Side-chain substitutions in a nanobody designed against a Rhizobium RelE/ParE toxin

Target, a type II toxin-antitoxin system RelE/ParE family toxin from an unclassified Rhizobium: MTRPLIVHPDAAEELNQLYDYIAEQAGPARAWMYVSAIRSFLNDLCTYPERGSLRGGVVQGLRIIGFRRRLSIAFVARENYVLVLGFFYAGRNIDPTLLTERVRSTTSR

Starting nanobody (VHH), numbered sequentially rather than by an antibody scheme: EVQLVESGGGLVQAGESLRLSCAASGSISSFNSVGWYRQPPGKQREGVAAIFPLDITLYAESVKGRFAISKANAKNTVYLQMNSLRPEDTAVYYCKVAEFLFPYWGQGTQVTVSS

Predicted complex (target, then binder):
Amino acid sequence: MTRPLIVHPDAAEELNQLYDYIAEQAGPARAWMYVSAIRSFLNDLCTYPERGSLRGGVVQGLRIIGFRRRLSIAFVARENYVLVLGFFYAGRNIDPTLLTERVRSTTSR
Amino acid sequence: EVQLVESGGGLVQAGESLRLSCAASGSISSFNSVGWYRQPPGKQREGVAAIFPLDITLYAESVKGRFAISKANAKNTVYLQMNSLRPEDTAVYYCKVAEFLFPYWGQGTQVTVSS
Repeated sequence: MTRPLIVHPDAAEELNQLYDYIAEQAGPARAWMYVSAIRSFLNDLCTYPERGSLRGGVVQGLRIIGFRRRLSIAFVARENYVLVLGFFYAGRNIDPTLLTERVRSTTSR
Repeated sequence: EVQLVESGGGLVQAGESLRLSCAASGSISSFNSVGWYRQPPGKQREGVAAIFPLDITLYAESVKGRFAISKANAKNTVYLQMNSLRPEDTAVYYCKVAEFLFPYWGQGTQVTVSS
């Protein structure tokens, strides 16, 4: 059973910024390949969303999963979808306050 | 490539309503996300509202209960109903669509709310 993938708009912006960073450093072809691989990884995650480490604390059900050692992806699995809350590249600290704000912006219908 | 054209902006008084429209040059049913962003004067662009599959919606906390996003796939159009407008809602409003990460942006439409 595959749940649809939802990427929070602010997380999508972080991923666009990562694309731009890699494109500047290594060219747009490499950036596209890296981001496309993230896309495939996230689609797999929607099939088996109970991967990654559960993080206790303010965001209930928060999970962190690594991608190719340089990227941490913060997400929650809901009954009907997977919500990606943030991308943290190259050792950037995972910010619980930011993730809490992003979860609160979500409205289910 | 898809082109987006926003309309419906203007000058209104606080407490009034506006409805923004975003017309797309191609089908919007193929995009995973459709949404609205705004850039207040002197500030960075911020997310306002978005629609995802299964009619899952996201709203900024500052607009919850006042704004409603919708789409009409047959018309390739995304709407933002803005009720109970406040002066702090003054901004250029941009439509955005994305399949995954490769967004298409509109040109923006000005909304000005006078007190």

The site had two parts. The nanobody's CDR2 loop lay against the target's N-terminal segment around I6, H8 and P9, while binder T57 and Y59 formed backbone hydrogen bonds with target T107 and S105 near the C-terminus. From CDR3, F100, L101 and F102 rested on a helical face that included target L15, Y19, V35 and R39.

All structures and binding changes were computed, not measured. Each design was made from the current lead, initially the starting nanobody, and compared with it.

1. In this binder, L58Q+Y59L was predicted to reduce binding. Binder L58 had packed against target H8, P9, S105 and T106, and Y59 had bonded to S105 through its backbone. The variant could not be placed reliably. Polar glutamine may have suited the leucine's niche poorly, but the two substitutions were not separated, and the starting design remained the lead.

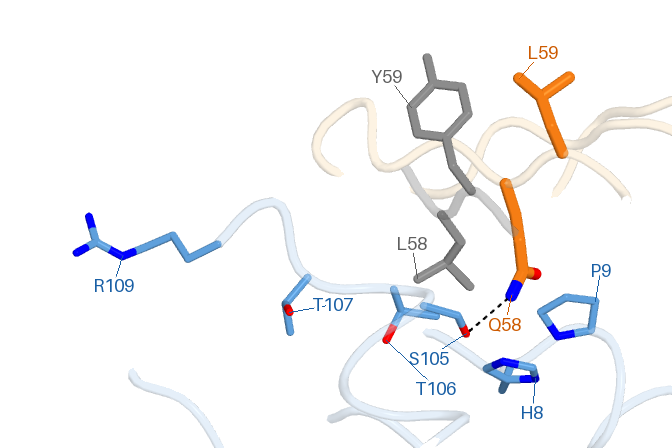
L58Q+Y59L near target H8, P9, S105 and T106, with old side chains in gray, new ones in orange and target residues in blue. Only one of the repeated predictions is pictured each time, with dashes for its possible hydrogen bonds; some don't hold up in repeat predictions, and the text doesn't count them.

2. F52M+T57Y was a probable improvement in modelled binding. Flexible M52 covered target I6 and P9, as phenylalanine had. Y57 kept the backbone pairing with target T107 but gave up threonine's additional hydrogen bond. Elsewhere, binder P53 left target P4, while binder Y37 gained a hydrogen bond to target D10 and binder K96 a salt bridge with target E13. These polar links may explain the gain, which belonged to the pair. Both substitutions were carried forward.

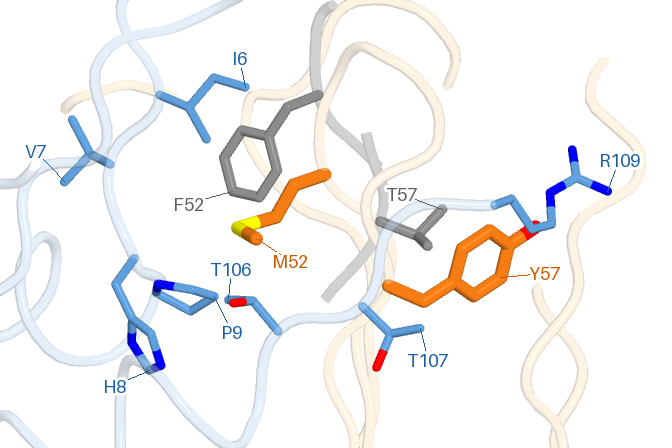
F52M+T57Y beside target I6, P9 and T107.

3. L58G was predicted to be strongly affinity-reducing. The leucine had sat against target H8, P9 and S105, and without it no dependable binding geometry emerged. Glycine removes the side chain and loosens the backbone, so this lone substitution suggested that position 58 needed to fill its niche, steady the segment, or both. It was not kept.

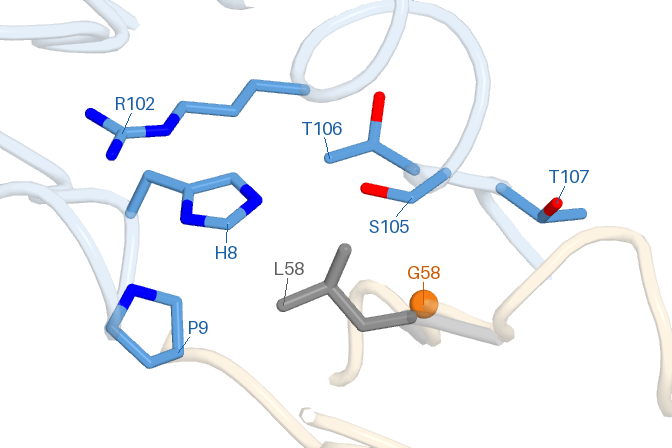
L58G laid onto the earlier design's pose, near target H8, P9 and S105.

4. For S33A+D55W, the predicted outcome was a large loss of affinity. Binder S33 had rested on target P9, whereas D55 only grazed target T107, S108 and R109. The variant's placement was uncertain. Tryptophan may have been too bulky for the loop, or the serine hydroxyl may have mattered, and neither substitution was retained.

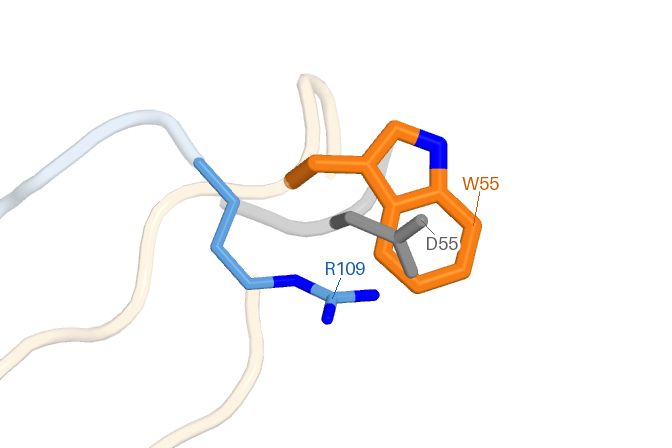
D55W laid onto the earlier design's pose, beside target R109.

5. What Y57F+F102Q+P103L did to modelled binding was weaken it greatly. Binder Y57 had paired with the backbone of target T107, F102 had packed on target Y19 and W32, and P103 lay at the fringe of target E13 and N16. No convincing complex was obtained. Removing a ring from between two aromatic partners was a plausible cost, though not an isolated one. The lead stood.

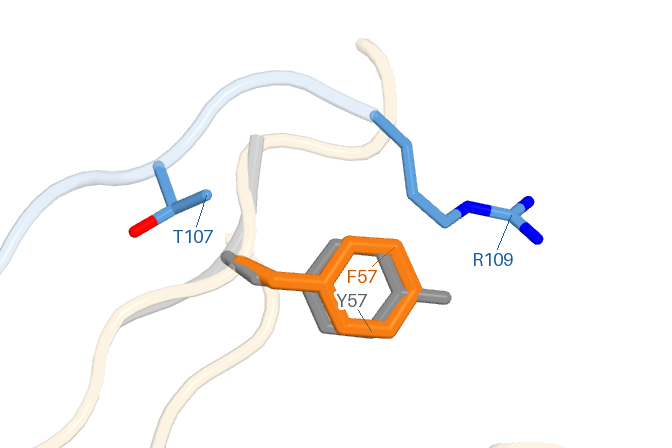
Y57F laid onto the earlier design's pose, near target T107 and R109.

6. In this binder, D55N+L58M+F102Y was expected to reduce binding. The substitutions were conservative: a charge removed near target R109, a more flexible chain at target H8, P9 and S105, and a hydroxyl added near target Y19 and W32. Even so, the variant had no well-defined position on the target, leaving the cause unresolved. It was set aside.

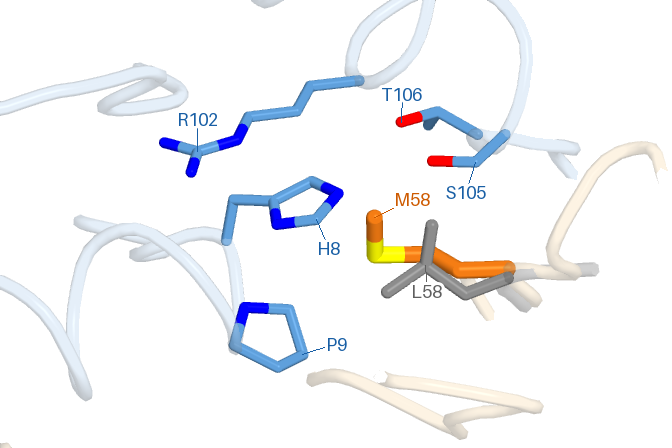
L58M among target H8, P9, S105 and T106.

7. N32D+L58N+P103V was a probable improvement in predicted affinity. N58 still packed on target P9 and S105, and its amide added hydrogen bonds to target H8, S105 and T106. A short polar side chain thus appeared to suit this partly polar niche, although it was not tested alone. D32 lost asparagine's bond to the backbone of target V7, and V103 only brushed target N16. Binder F100 exchanged target L15 for W32, and the links from binder Y37 and K96 disappeared. All three substitutions entered the lead.

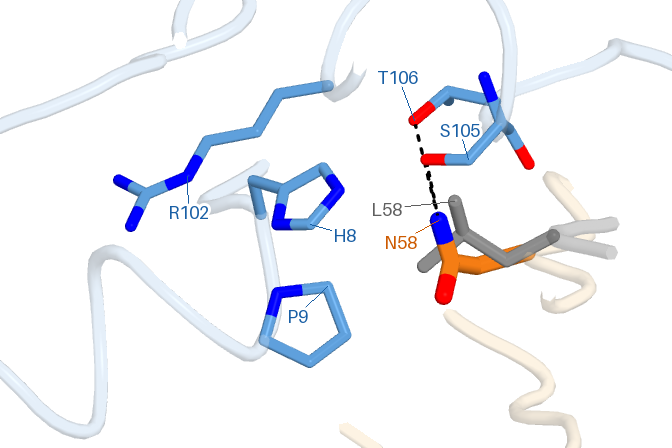
L58N among target H8, P9, S105 and T106.

8. L101P was predicted to be strongly affinity-enhancing. Leucine had touched target L15, N16, Y19, W32 and V35, while proline kept only L15, W32 and V35. Binder F100 returned from target W32 to L15, Y37 regained its bond to target D10, and K96 bonded to the backbone of target P9. Since a smaller footprint fared better, the compact, rigid ring probably held CDR3 in a shape that served its neighbours. This single substitution was carried forward.

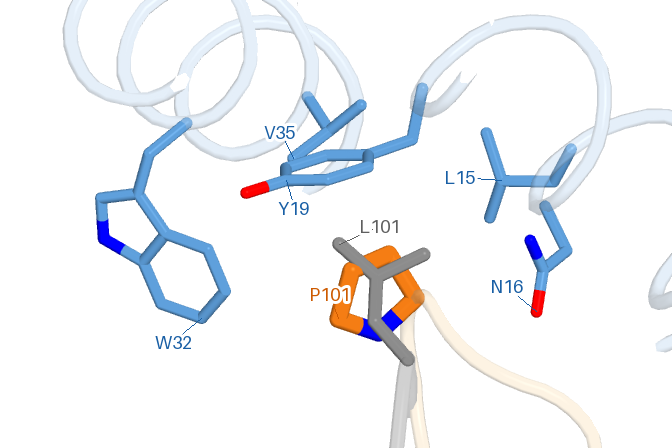
L101P against target L15, N16, Y19, W32 and V35.

9. For M52G+Y57F, the predicted outcome was a steep loss of affinity. M52 had covered target I6 and P9, and Y57 had paired with target T107 while leaning on R109. The variant could not be positioned with confidence. Glycine offered no side chain for the nonpolar patch that both phenylalanine and methionine had covered, a likely penalty, though the missing tyrosine hydroxyl could also have contributed. The lead was unchanged.

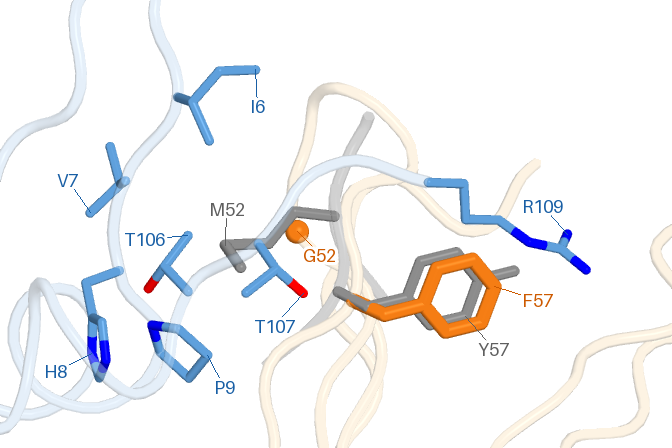
M52G+Y57F laid onto the earlier design's pose, near target I6, P9, T107 and R109.

10. What I56Y+Y59Q+F100I was expected to do to binding was weaken it. Y56 kept isoleucine's contacts with target I6 and Y81 and added S108, and Q59 preserved the backbone bond to target S105. I100, however, lay on target V7 and A12 instead of L15, V35 and R39. Binder P101 also lost target L15, and N58 its bond to target T106. Poorer coverage of the helical face may have outweighed the added packing in CDR2, and the design was dropped.

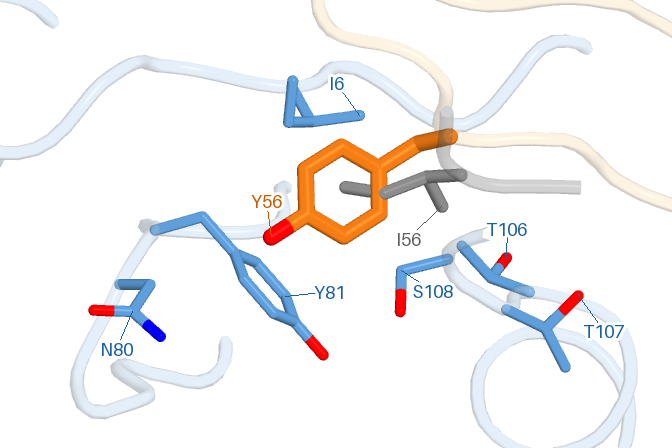
I56Y near target I6, Y81 and S108.

11. In this binder, D55S was predicted to leave binding essentially unaltered. Aspartate had formed a backbone hydrogen bond with target R109, whereas serine made only glancing contact with T107, S108 and R109. Neither that bond nor the negative charge seemed to contribute much in this arrangement. The current lead kept D55.

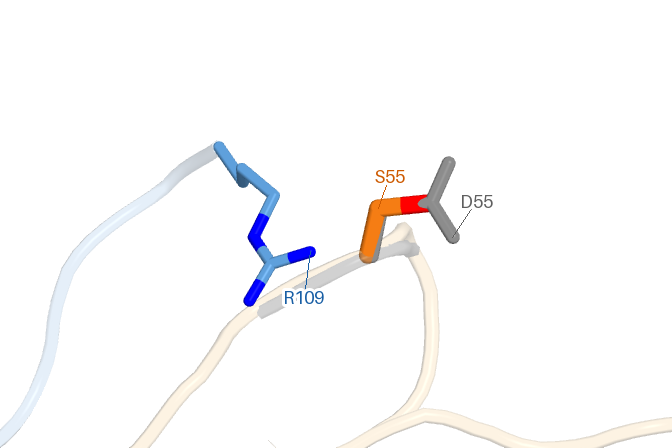
D55S beside target R109.

12. Y59I+F100Y+V103F was a probable impairment of modelled binding, and a large one. I59 retained the backbone bond to target S105. Y100 kept target R39 but traded L15 and V35 for V7 and A12, while F103 stayed on target A12, E13 and N16 without valine's hydrogen bond to N16. Binder D32 gained a salt bridge with target R39, but bonds from Y37, N58 and K96 were lost. The larger CDR3 side chains may have unseated the loop. None of the substitutions was kept.

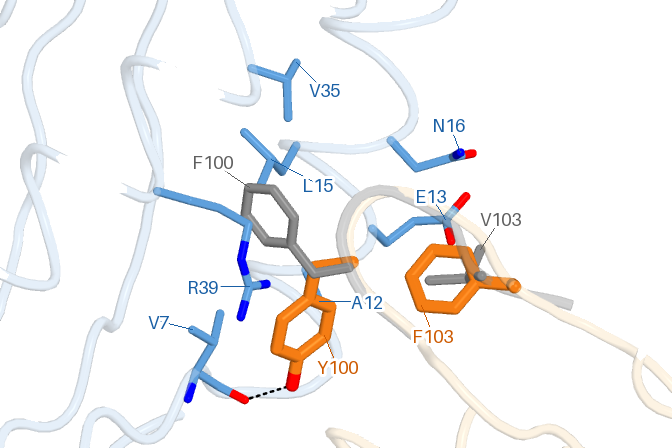
F100Y+V103F near target V7, A12, L15, N16 and R39.

13. I56L+N58D+F102L was predicted to be sharply affinity-reducing. I56 had packed on target I6 and Y81, N58 had bonded to target H8, S105 and T106, and F102 had met target Y19 and W32. No reliable complex resulted. Aspartate cannot donate side-chain hydrogen bonds as asparagine does, and leucine lacks an aromatic face, so either could have been costly. The lead stayed in place.

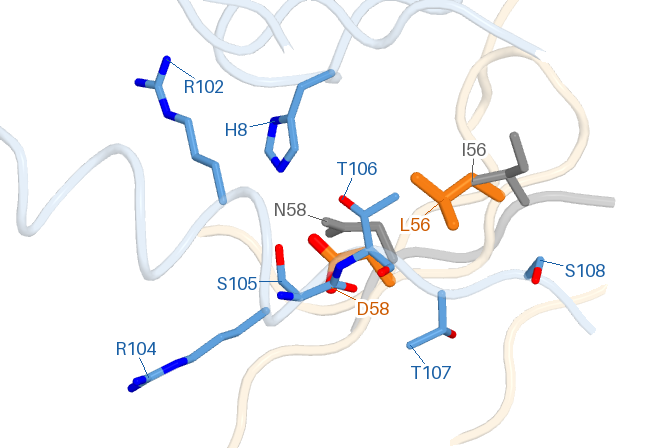
I56L+N58D laid onto the earlier design's pose, near target H8, S105, T106 and T107.

14. For F31A+D55L+Y59N, the predicted outcome was a gain of affinity. Position 31 had no stable target contact before or after. L55 exchanged aspartate's backbone bond with target R109 for packing on target I6, Y81 and L83, displacing binder I56 from I6 and Y81. The pairing with the target's C-terminal strand shifted by one residue: binder L54 now bonded to R109, I56 to T107 and N58 to S105, leaving N59 without a steady partner. Binder I51 and M52 also engaged target R109. Burying leucine in the hydrophobic patch plausibly favored this arrangement, though no design isolated it. All three were carried forward.

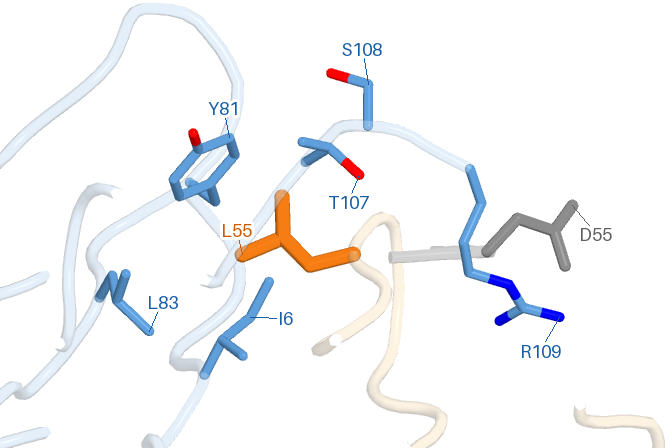
D55L near target I6, Y81, L83 and R109, with the old binder laid onto the new pose.

15. What L55Y+Y57T+F102Y did to computed binding was weaken it markedly. Y55 left the patch of target I6, Y81 and L83 and only skimmed T107 and R109. T57 bonded to target T107 where tyrosine had packed on H8 and S105, and binder I56 returned to target I6 and Y81, so CDR2 seemed to have slipped back to its earlier register. Y102 kept target Y19 but lost N16 and W32. With both loops disturbed, no single cause could be assigned, and the design was not adopted.

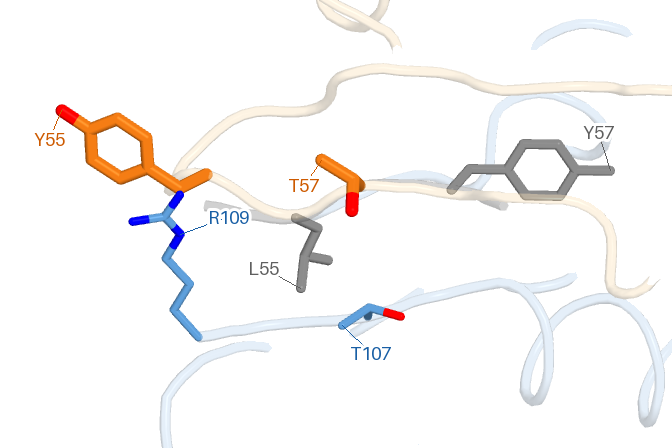
L55Y+Y57T near target T107 and R109, with the old binder laid onto the new pose.

16. In this binder, I56F+F100A was predicted to reduce binding severely. I56 had paired with the backbone of target T107, and F100 had packed on target L15 and R39. The variant's binding mode remained uncertain. Alanine was presumably too small to cover the helical face, although the new ring at position 56 may also have interfered. The current lead was retained.

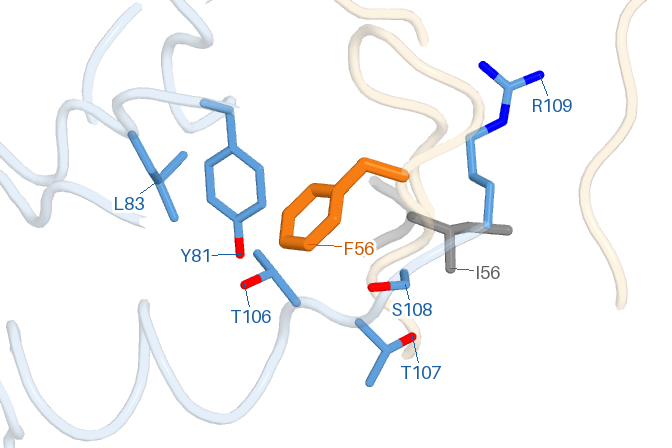
I56F laid onto the earlier design's pose, near target Y81, L83 and T107.

17. A98I was a probable major impairment of modelled affinity. Alanine had scarcely reached target A12, whereas isoleucine packed on both P9 and A12. Binder F100 picked up target V7 and L42, and L54 reached target N80. However, binder P101 lost its backbone bond to target N16 and its contact with W32, and P53 left target I6. The branched side chain apparently acted as a wedge, adding local contact at the expense of the surrounding fit. Alanine was kept.

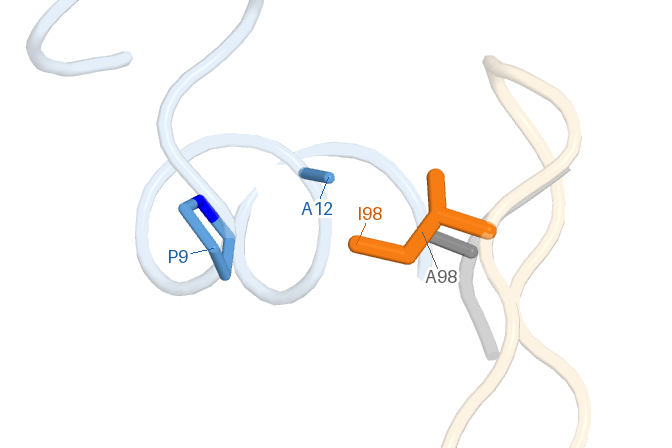
A98I against target P9 and A12.

18. L55F+P101E+F102V was predicted to be heavily affinity-reducing. The original residues had all faced hydrophobic surface: L55 at target I6, Y81 and L83, P101 at target L15, W32 and V35, and F102 at target Y19 and W32. No trustworthy placement was found. A charged glutamate in proline's nonpolar seat was an evident liability, but the other two changes of shape could have added to it. The lead was unchanged.

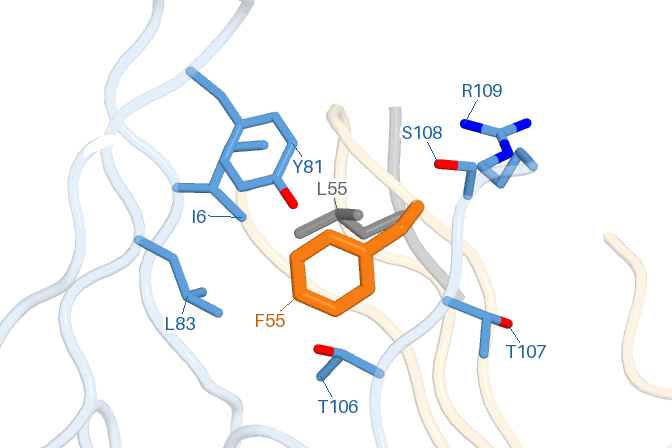
L55F laid onto the earlier design's pose, near target I6, Y81 and L83.

19. For I56T+K96R+P101T, the predicted outcome was a large loss of affinity. T56 preserved the backbone bond with target T107, and R96 reproduced lysine's links to target P9 and E13. T101 still bonded to target N16 and touched V35, but lost proline's packing on L15 and W32. Binder V103 also left target A12 and E13, and Y37 lost its bond to target D10. The contacts pointed toward position 101 as the likeliest cause, without proving it. The design was not kept.

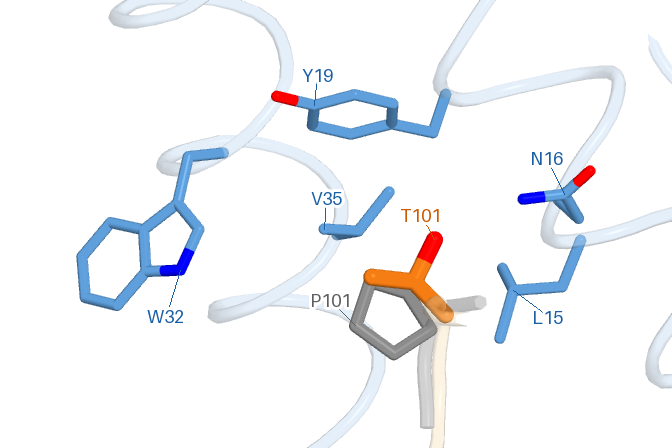
P101T near target L15, N16, W32 and V35.

The best design overall was design 14, which carried F31A+N32D+F52M+D55L+T57Y+L58N+Y59N+L101P+P103V. It had a confidently modelled interface and was predicted to bind far better than the starting nanobody.

Final sequence: EVQLVESGGGLVQAGESLRLSCAASGSISSADSVGWYRQPPGKQREGVAAIMPLLIYNNAESVKGRFAISKANAKNTVYLQMNSLRPEDTAVYYCKVAEFPFVYWGQGTQVTVSS

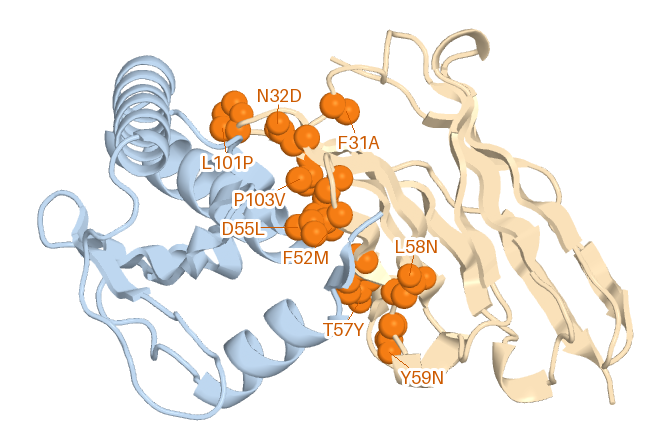
The whole final complex, with the target in pale blue, the binder in pale orange and side chains that differ from the start as orange spheres.

The predictions favored a binder that paired with the target's C-terminal strand and covered two hydrophobic surfaces. In CDR2, the backbones of L54, I56 and N58 bonded to target R109, T107 and S105. Flexible, nonpolar M52 covered target I6 and P9, aliphatic L55 filled the patch of target I6, Y81 and L83, and Y57 lay on target H8 and S105. In CDR3, the predictions favored rigid proline at 101 against target L15, W32 and V35, flanked by phenylalanines at 100, for target L15 and R39, and at 102, for target Y19 and W32. V103 fitted beside target N16, while binder Y37 and positively charged K96 supplied polar links to target D10 and E13.

The clearest things to avoid, each tested alone, were glycine at 58 and a bulky branched residue at 98. Aromatic residues at 55, polar residues at 101, glycine at 52 and every replacement of F100 or F102 also accompanied weaker predicted binding, though always alongside other substitutions. On the whole, the predictions favored side chains that let both loops stay seated over those that simply added contact.